Interviewer: The target is Gp41 from Naesvirus: MSRFRTVEVAMKGSQRTDGQKCYAVCFAGNEPLEVRVKQPRGWYTLWLQGEPFKNRIAMDAIKAARAA

The starting antibody Fv, numbered sequentially along each chain, is: VH: QVQLQQPGAELVMPGASVKLSCKASGYTFTDYYMHWVKQRPGEGLEWIGEIYPGDGKTNDNQKFKGKATLTVDKSSSTAYMQLSSLTSEDSAVYYCARNRDGGTKRLSLAYWGQGTSVTVSS VL: DIQMTQSPSSLSASLGGKVTITCKASQDIKYRLAWYQHKPGKGPRLLIHYAALLQPGIPSRFSGSGSGRDYSFSISNLEPVDIATYYCLQYRSDRTFGAGTKLELK

Co-folded model of the target and the binder:
């Protein structure tokens, strides 16, 4: 198995009217490397390792991916 | 389906300018960085620069400042690169390529056009 | 202004074999490294991003590894369709391609 893996999680987005959105969290072992969100028109990167978190969504996605 | 359409070839005279096009479809054009890449015959790939179509801001490889100018037309979802003062050094295939994801600029280039072959004749 | 040193410049290998290509960055690129397959008349094809993560649809016989400044790319069980030139790309700061590796089959 590759030591790199992507965990997909569903959780509520940042907008009050958002339903569940698909987030993808990529890990190297236990280290999160990136967080992405799938939007209707394409994927967006919310966070990359080594960057400060801009809001709680990326941190929450990592937390959810660890619990999965 | 993400697609980047480029004309196949351009034949141009030394000293002239050419404006290369890259028509995008299948995604929200304004949300993803667009890049341009040069490949001379028998040589490797060389990054020219990037443009964010949402605000038109560019980040260019210093080597191409004064040579290449990147622009977009949001209404037609088309990216452009103008090459000026053409010489034989500019004869190459030029690719447009899009960032993998929206929302950030420091990503790999996941979607590519087929390239435009520019020939600068004497 | 990150430089990428890609080795070897060319190589020849047998069907079913394994090859390894390396790229060394002039500074730590923190896994921001991609591998491309480039065939004449087509745009480059992204195989691997973030040093080791395969793009959807890319066979598992392609692999990548590395960290810091030193990265490797391997193809196992070589097939005729793998004849191509392969490039690394750093995307930590601007974009720098390695010089490329031309793969031929014996």
């Amino acid at each position: 198995m590759s030591r790199f893996r992507t965990v997909e999680v569903a959780m509520k987005g940042s907008q009050r009217t958002d339903g569940q959105k698909c987030y993808a969290v990529c890990f190297a072992g236990n280290e999160p490397l990136e967080v992405r969100v799938k939007q209707p028109r394409g994927w967006y990167t919310l966070w990359l390792q080594g960057e400060p978190f801009k809001n709680r969504i990326a941190m929450d996605a990592i937390k959810a991916a660890r619990a999965a | 389906q993400v697609q980047l359409q480029q004309p196949g070839a351009e034949l141009v005279m030394p000293g002239a300018s050419v404006k290369l096009s890259c028509k995008a479809s299948g995604y929200t054009f304004t949300d993803y960085y667009m890049h341009w890449v040069k490949q001379r015959p028998g040589e490797g790939l060389e990054w020219i620069g990037e443009i964010y179509p949402g605000d038109g801001k560019t980040n260019d490889n210093q080597k191409f400042k004064g040579k290449a100018t990147l622009t977009v037309d949001k209404s037609s979802s088309t990216a452009y690169m103008q090459l000026s003062s053409l010489t034989s050094e500019d004869s190459a295939v030029y690719y447009c390529a899009r960032n993998r994801d929206g929302g950030t600029k420091r990503l790999s280039l996941a979607y590519w056009g087929q390239g435009t072959s520019v020939t600068v004749s004497s | 202004d990150i430089q990428m040193t890609q080795s070897p410049s060319s190589l020849s290998a047998s069907l079913g074999g394994k090859v390894t290509i390396t790229c060394k960055a002039s500074q730590d690129i923190k896994y921001r490294l991609a591998w491309y397959q480039h065939k004449p008349g087509k745009g480059p094809r992204l195989l691997i991003h973030y040093a080791a993560l395969l793009q959807p649809g890319i066979p598992s016989r392609f692999s990548g590894s590395g960290s810091g400044r030193d990265y490797s790319f391997s193809i196992s069980n070589l097939e005729p369709v793998d004849i191509a030139t392969y490039y690394c790309l750093q995307y930590r700061s601007d974009r720098t391609f390695g010089a490329g590796t031309k793969l031929e089959l014996k």

Where do they meet?

Designer: Mostly along the target's strands. CDR-H3 pairs with the strand carrying Trp43, Tyr44 and Thr45, near the charged Glu34 and Arg36. CDR-H1 reaches target Arg41 and Tyr44, while CDR-L2 covers a hydrophobic patch of Phe4, Cys26 and Leu33. All structures and binding outcomes here are computed, not measured.

Interviewer: Should I expect VH Tyr32Phe with VH Arg100Lys to boost binding?

Designer: No, expect a decline. In CDR-H1, Phe32 still rests against target Tyr44 but lacks the hydroxyl that bonded to the Trp43 backbone. In CDR-H3, Lys100 keeps the salt bridge to target Glu34 but loses arginine's hydrogen bond to Thr45 and packing against Arg36. Either substitution could be responsible.

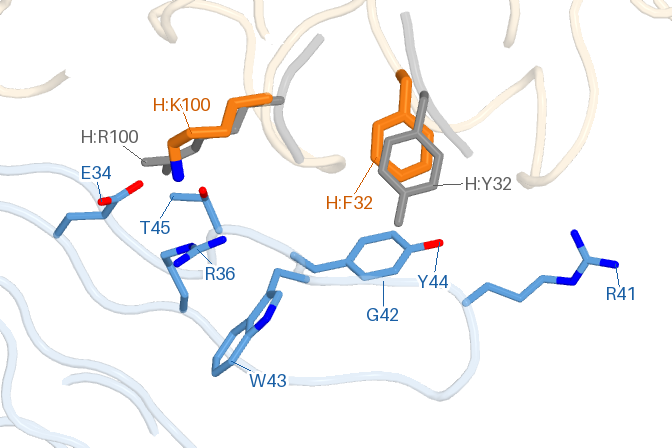
VH Tyr32Phe and Arg100Lys, old side chains gray and new ones orange, with target Glu34, Arg36, Trp43, Tyr44 and Thr45 in blue. Only one of the repeated predictions is pictured each time, with dashes for its possible hydrogen bonds; some don't hold up in repeat predictions, and the text doesn't count them.

Interviewer: Rate VH Gly103Pro as a modification to binding.

Designer: Very harmful, most likely. Gly103 only grazes target Tyr44 and Thr45, yet with proline the complex cannot be placed reliably. Proline's rigid ring may distort the neighbouring backbone pairing.

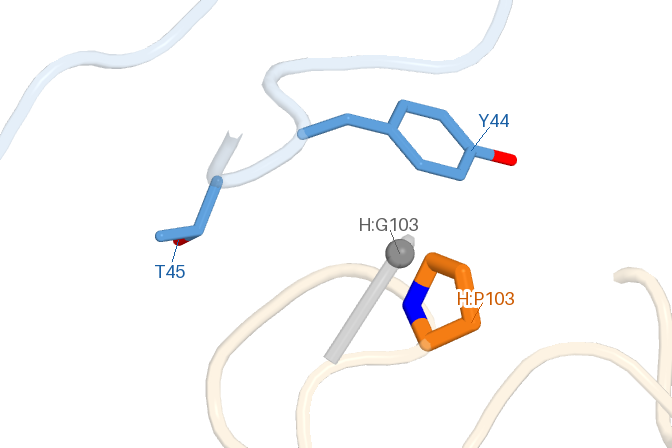
VH Gly103Pro with target Tyr44 and Thr45.

Interviewer: VH Gly103Ile with VL Leu54Arg: keep or toss?

Designer: Toss; predicted binding worsens. Ile103 gains contact with target Tyr44, Leu46 and Lys54, plus a backbone bond to Thr45. However, VH Asp31 and Tyr32 lose their hydrogen bonds to target Tyr44 and Trp43, perhaps because the added bulk shifts the fit. VL position 54 makes no lasting contact either way.

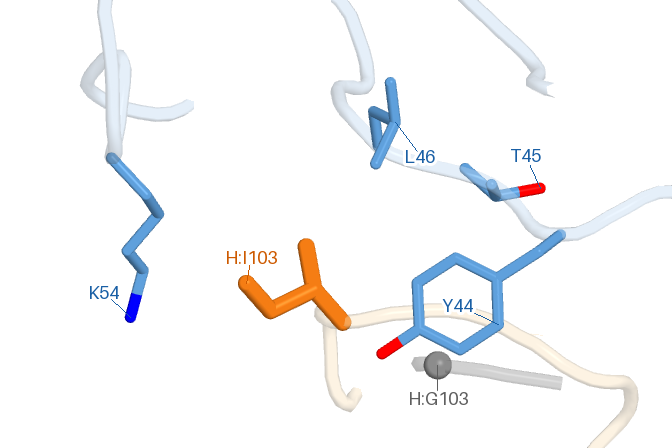
VH Gly103Ile with target Tyr44, Thr45, Leu46 and Lys54.

Interviewer: With VH Asp101Gly, Thr104Ser and Leu107Thr, plus VL Ser93Thr, would the binder lose grip?

Designer: Yes, its predicted grip loosens greatly, leaving no dependable binding arrangement. Asp101 supplied a salt bridge to target Arg36 and a hydrogen bond to Thr45, Thr104 leaned on Thr45, and Leu107 on Leu48. Shrinking all three probably strips too much from CDR-H3. VL Ser93 had no stable contact.

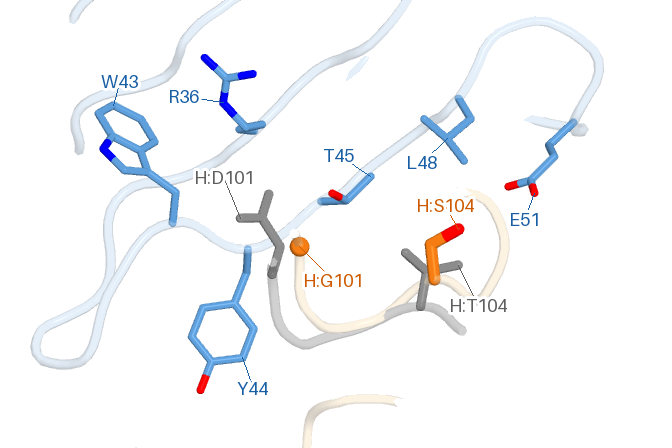
VH Asp101Gly and Thr104Ser with target Arg36, Trp43, Tyr44 and Thr45.

Interviewer: After VH Arg100Gln, does binding go down?

Designer: Yes, steeply in the prediction, and the docking becomes uncertain. Neutral glutamine cannot form the salt bridge to target Glu34. The lysine design kept that bridge and suffered less, suggesting the charge matters.

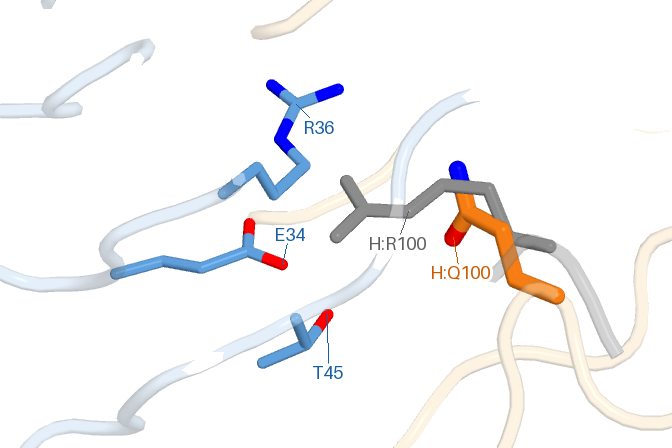
VH Arg100Gln with target Glu34, Arg36 and Thr45.

Interviewer: Does VH Leu107Gly gain or lose affinity against the running best?

Designer: It loses much of its predicted affinity, with no trustworthy placement. Glycine removes the hydrophobic contact with target Leu48 and may also make CDR-H3 too flexible.

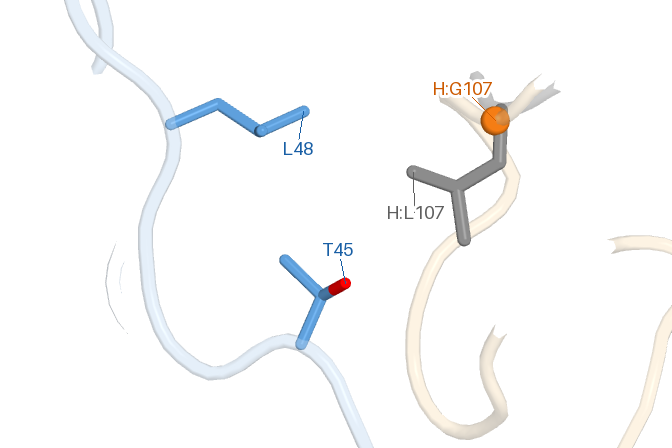
VH Leu107Gly with target Thr45 and Leu48.

Interviewer: Should I expect VH Tyr27Glu to improve binding?

Designer: No, expect it to weaken. Glutamate might seem suited to target Arg41, but it scarcely reaches it, and the backbone hydrogen bond made by Tyr27 disappears. VH Tyr32 and Thr104 also lose packing, so the aromatic ring may help hold the loops in position.

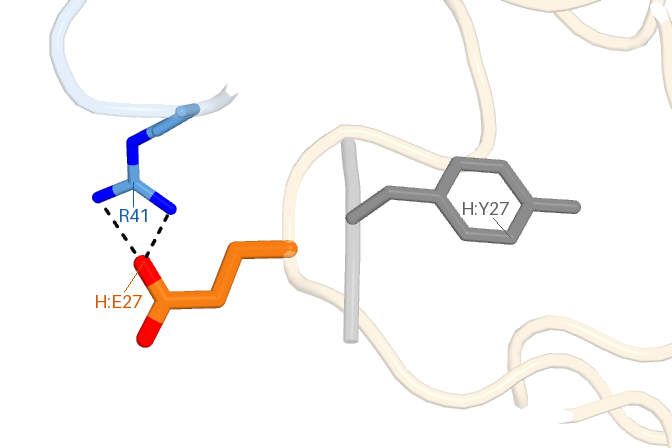
VH Tyr27Glu with target Arg41, the old binder laid onto the new pose.

Interviewer: How do you rate VH Asp101Gln and Gly102Ser with VL Ala52Phe and Leu53Phe?

Designer: Severely harmful, most likely; no convincing complex emerges. Asp101's charge goes, and serine adds a side chain where Gly102 pairs its backbone with target Trp43 and Thr45. The phenylalanines may crowd target Phe4, which Ala52 and Leu53 both touched. These effects cannot be separated.

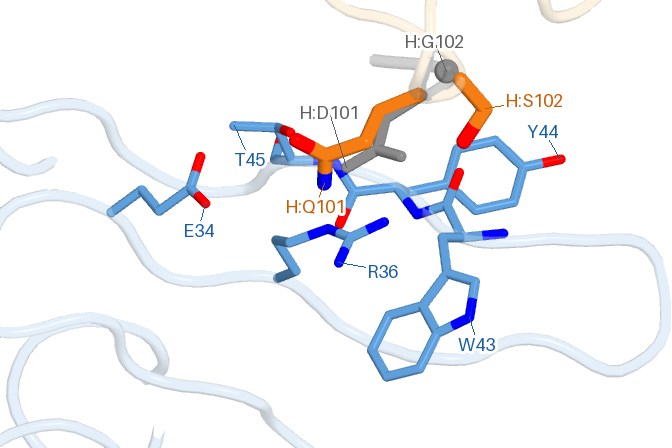
VH Asp101Gln and Gly102Ser laid onto the earlier design's pose, with target Arg36, Trp43 and Thr45.

Interviewer: Keep or toss VH Asp31Met, Asp101Asn and Gly102Leu with VL Tyr31Phe?

Designer: Toss; predicted binding falls sharply and the pose is unresolved. Methionine gives up Asp31's hydrogen bond to target Tyr44, asparagine drops the Arg36 salt bridge, and leucine may obstruct the backbone pairing. VL Tyr31 only brushed target Gln49. No single culprit is established.

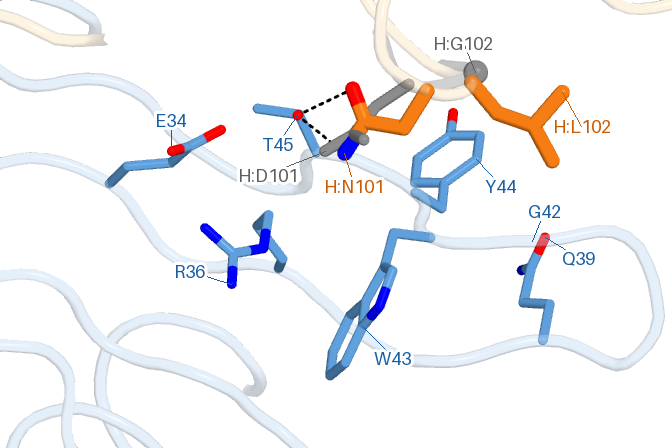
VH Asp101Asn and Gly102Leu with target Arg36, Trp43, Tyr44 and Thr45.

Interviewer: Would VL Tyr50Pro loosen the grip?

Designer: No, the modelled grip tightens, making this the running best. Tyr50 lay against target Leu33 and bonded to its backbone, whereas proline meets Cys26. VL Tyr31 now settles against target Ala28 and Leu33, and VL Ala51 against Phe4. The gain plausibly comes from this wider hydrophobic coverage.

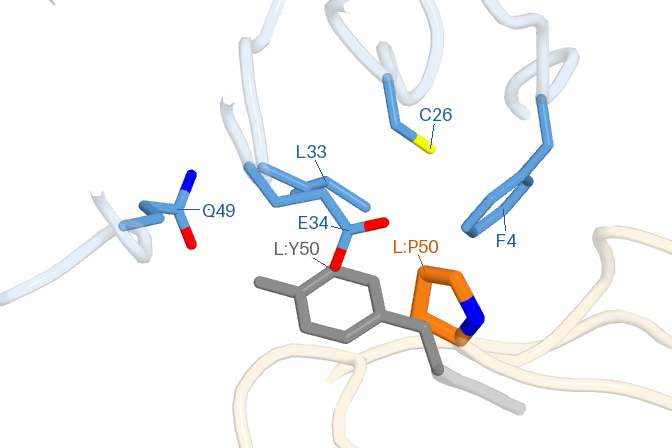
VL Tyr50Pro with target Phe4, Cys26 and Leu33.

Interviewer: Does binding drop after VH Thr28Leu and Leu107Gly with VL Tyr31Gln and Ala51Gly?

Designer: Yes, a large drop is predicted. Leu28 touches target Arg41 but cannot replace threonine's hydrogen bond. Gly107 leaves target Leu48, Gln31 loses Ala28, and Gly51 loses Phe4. Leu107Gly was already damaging alone, so the others' share is unclear.

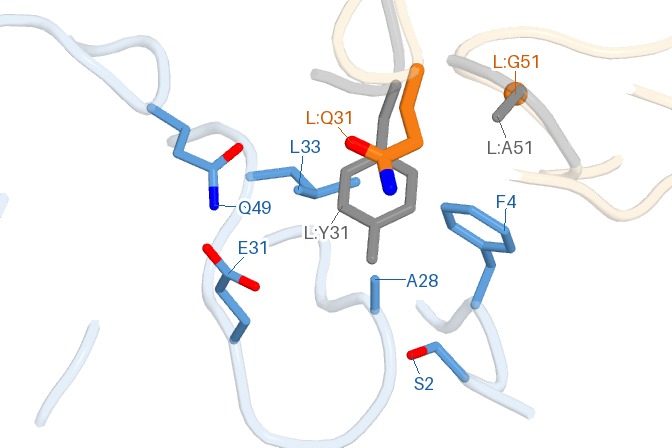
VL Tyr31Gln and Ala51Gly with target Phe4, Ala28 and Leu33.

Interviewer: Explain whether VH Asp101Glu gains or loses affinity.

Designer: It is predicted to lose heavily, with no reliable docking. The charge is unchanged, so length is the likely problem. Aspartate fits against target Trp43 and Tyr44 while reaching Arg36 and Thr45, and an extra methylene may spoil that geometry.

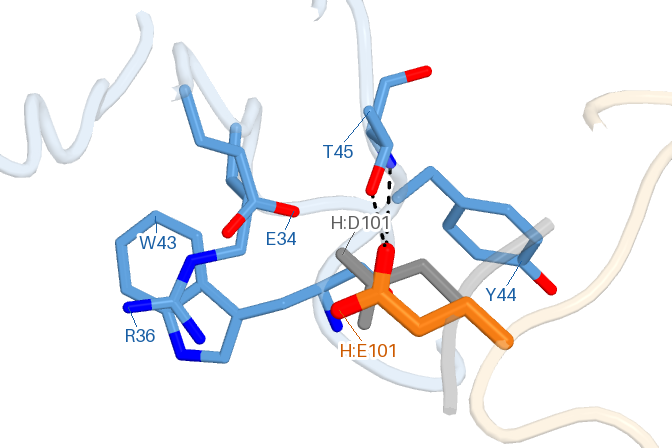
VH Asp101Glu with target Arg36, Trp43, Tyr44 and Thr45.

Interviewer: Should I expect a boost from VH Thr104Lys with VL Leu53Gly?

Designer: Yes, a boost is likely, and both join VL Pro50 in the running best. Threonine touched only target Thr45. Lysine also stretches along Leu48 and forms a salt bridge with Glu51. Gly53 gives up contact with target Cys26, so lysine is the more plausible contributor, though it is not isolated.

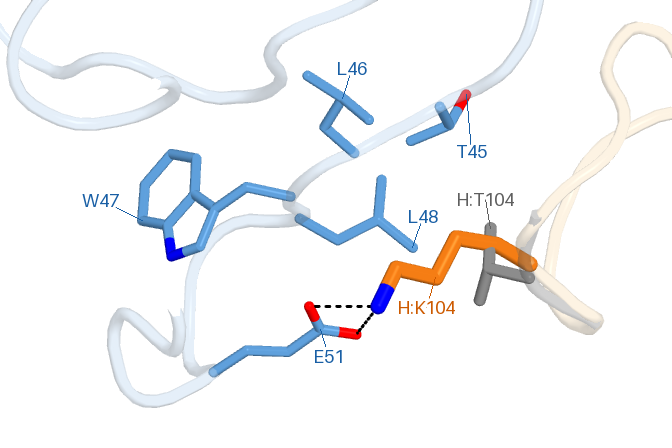
VH Thr104Lys with target Thr45, Leu48 and Glu51.

Interviewer: Rate VH Asp101Asn and Arg106Tyr with VL Pro50Tyr and Gly53Leu.

Designer: Beneficial, most likely, and all four carry forward. Asn101 trades the target Arg36 salt bridge for a hydrogen bond to Glu34, keeping the one to Thr45. The restored Tyr50 now bonds to Glu34 too and covers Cys26 and Leu33, while Leu53 meets Phe4, Arg5 and Cys26. Position 106 only skims target Leu48, before and after. VH Arg100 loses its Thr45 bond and VH Leu107 its Leu48 contact, so the gain belongs to the combination.

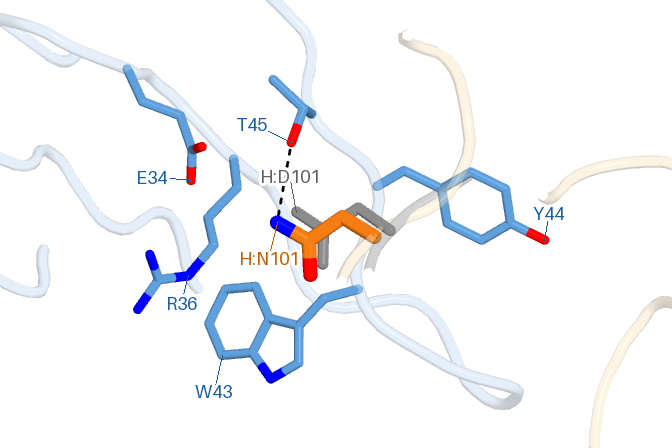
VH Asp101Asn with target Glu34, Arg36, Trp43, Tyr44 and Thr45.

Interviewer: VH Arg100Val, Asn101Pro and Tyr106Ile with VL Leu53Ser: keep or toss?

Designer: Toss; predicted binding is far worse, without a credible pose. Valine and proline cannot reproduce the salt bridge and hydrogen bond to target Glu34, and serine offers little to Phe4 and Cys26. Tyr106 had hardly any contact to lose.

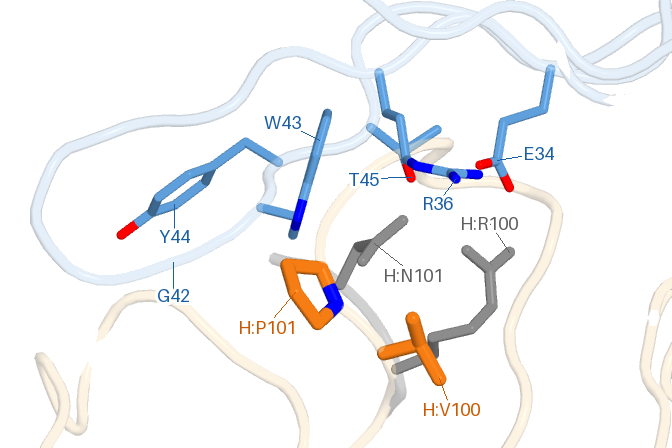
VH Arg100Val and Asn101Pro laid onto the earlier design's pose, with target Glu34, Trp43, Tyr44 and Thr45.

Interviewer: Which design is best overall?

Designer: The one carrying VH Asp101Asn, Thr104Lys and Arg106Tyr, with VL back at its starting sequence. It is predicted to bind far better than the start, through a confidently modelled interface: VH: QVQLQQPGAELVMPGASVKLSCKASGYTFTDYYMHWVKQRPGEGLEWIGEIYPGDGKTNDNQKFKGKATLTVDKSSSTAYMQLSSLTSEDSAVYYCARNRNGGKKYLSLAYWGQGTSVTVSS VL: DIQMTQSPSSLSASLGGKVTITCKASQDIKYRLAWYQHKPGKGPRLLIHYAALLQPGIPSRFSGSGSGRDYSFSISNLEPVDIATYYCLQYRSDRTFGAGTKLELK

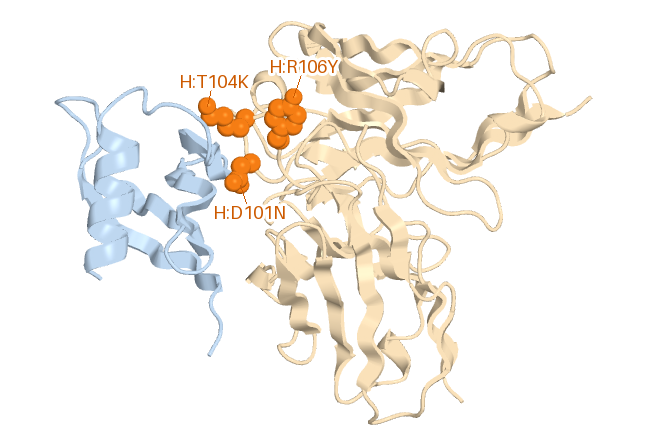
The final complex, target pale blue and binder pale orange, with side chains that differ from the start as orange spheres.

Interviewer: What does this target want from a binder?

Designer: The predictions favor a CDR-H3 that pairs closely with the target's Trp43 to Thr45 strand. That means arginine at VH 100 for target Glu34, a short hydrogen-bonding side chain at 101, glycines at 102 and 103, and lysine at 104 reaching target Glu51. Leucine at VH 107 is worth retaining, possibly for loop shape.

In CDR-H1, they favor Tyr27, Thr28, Asp31 and Tyr32 for hydrogen bonds to target Arg41, Trp43 and Tyr44. VL Tyr31, Tyr50, Ala51, Ala52 and Leu53 cover the hydrophobic patch around target Phe4, Cys26 and Leu33, although positions 50 and 53 allow alternatives depending on context.

They disfavor neutralizing VH 100, lengthening VH 101, putting proline or bulk into the glycine pair, and cutting VH 107 back to glycine.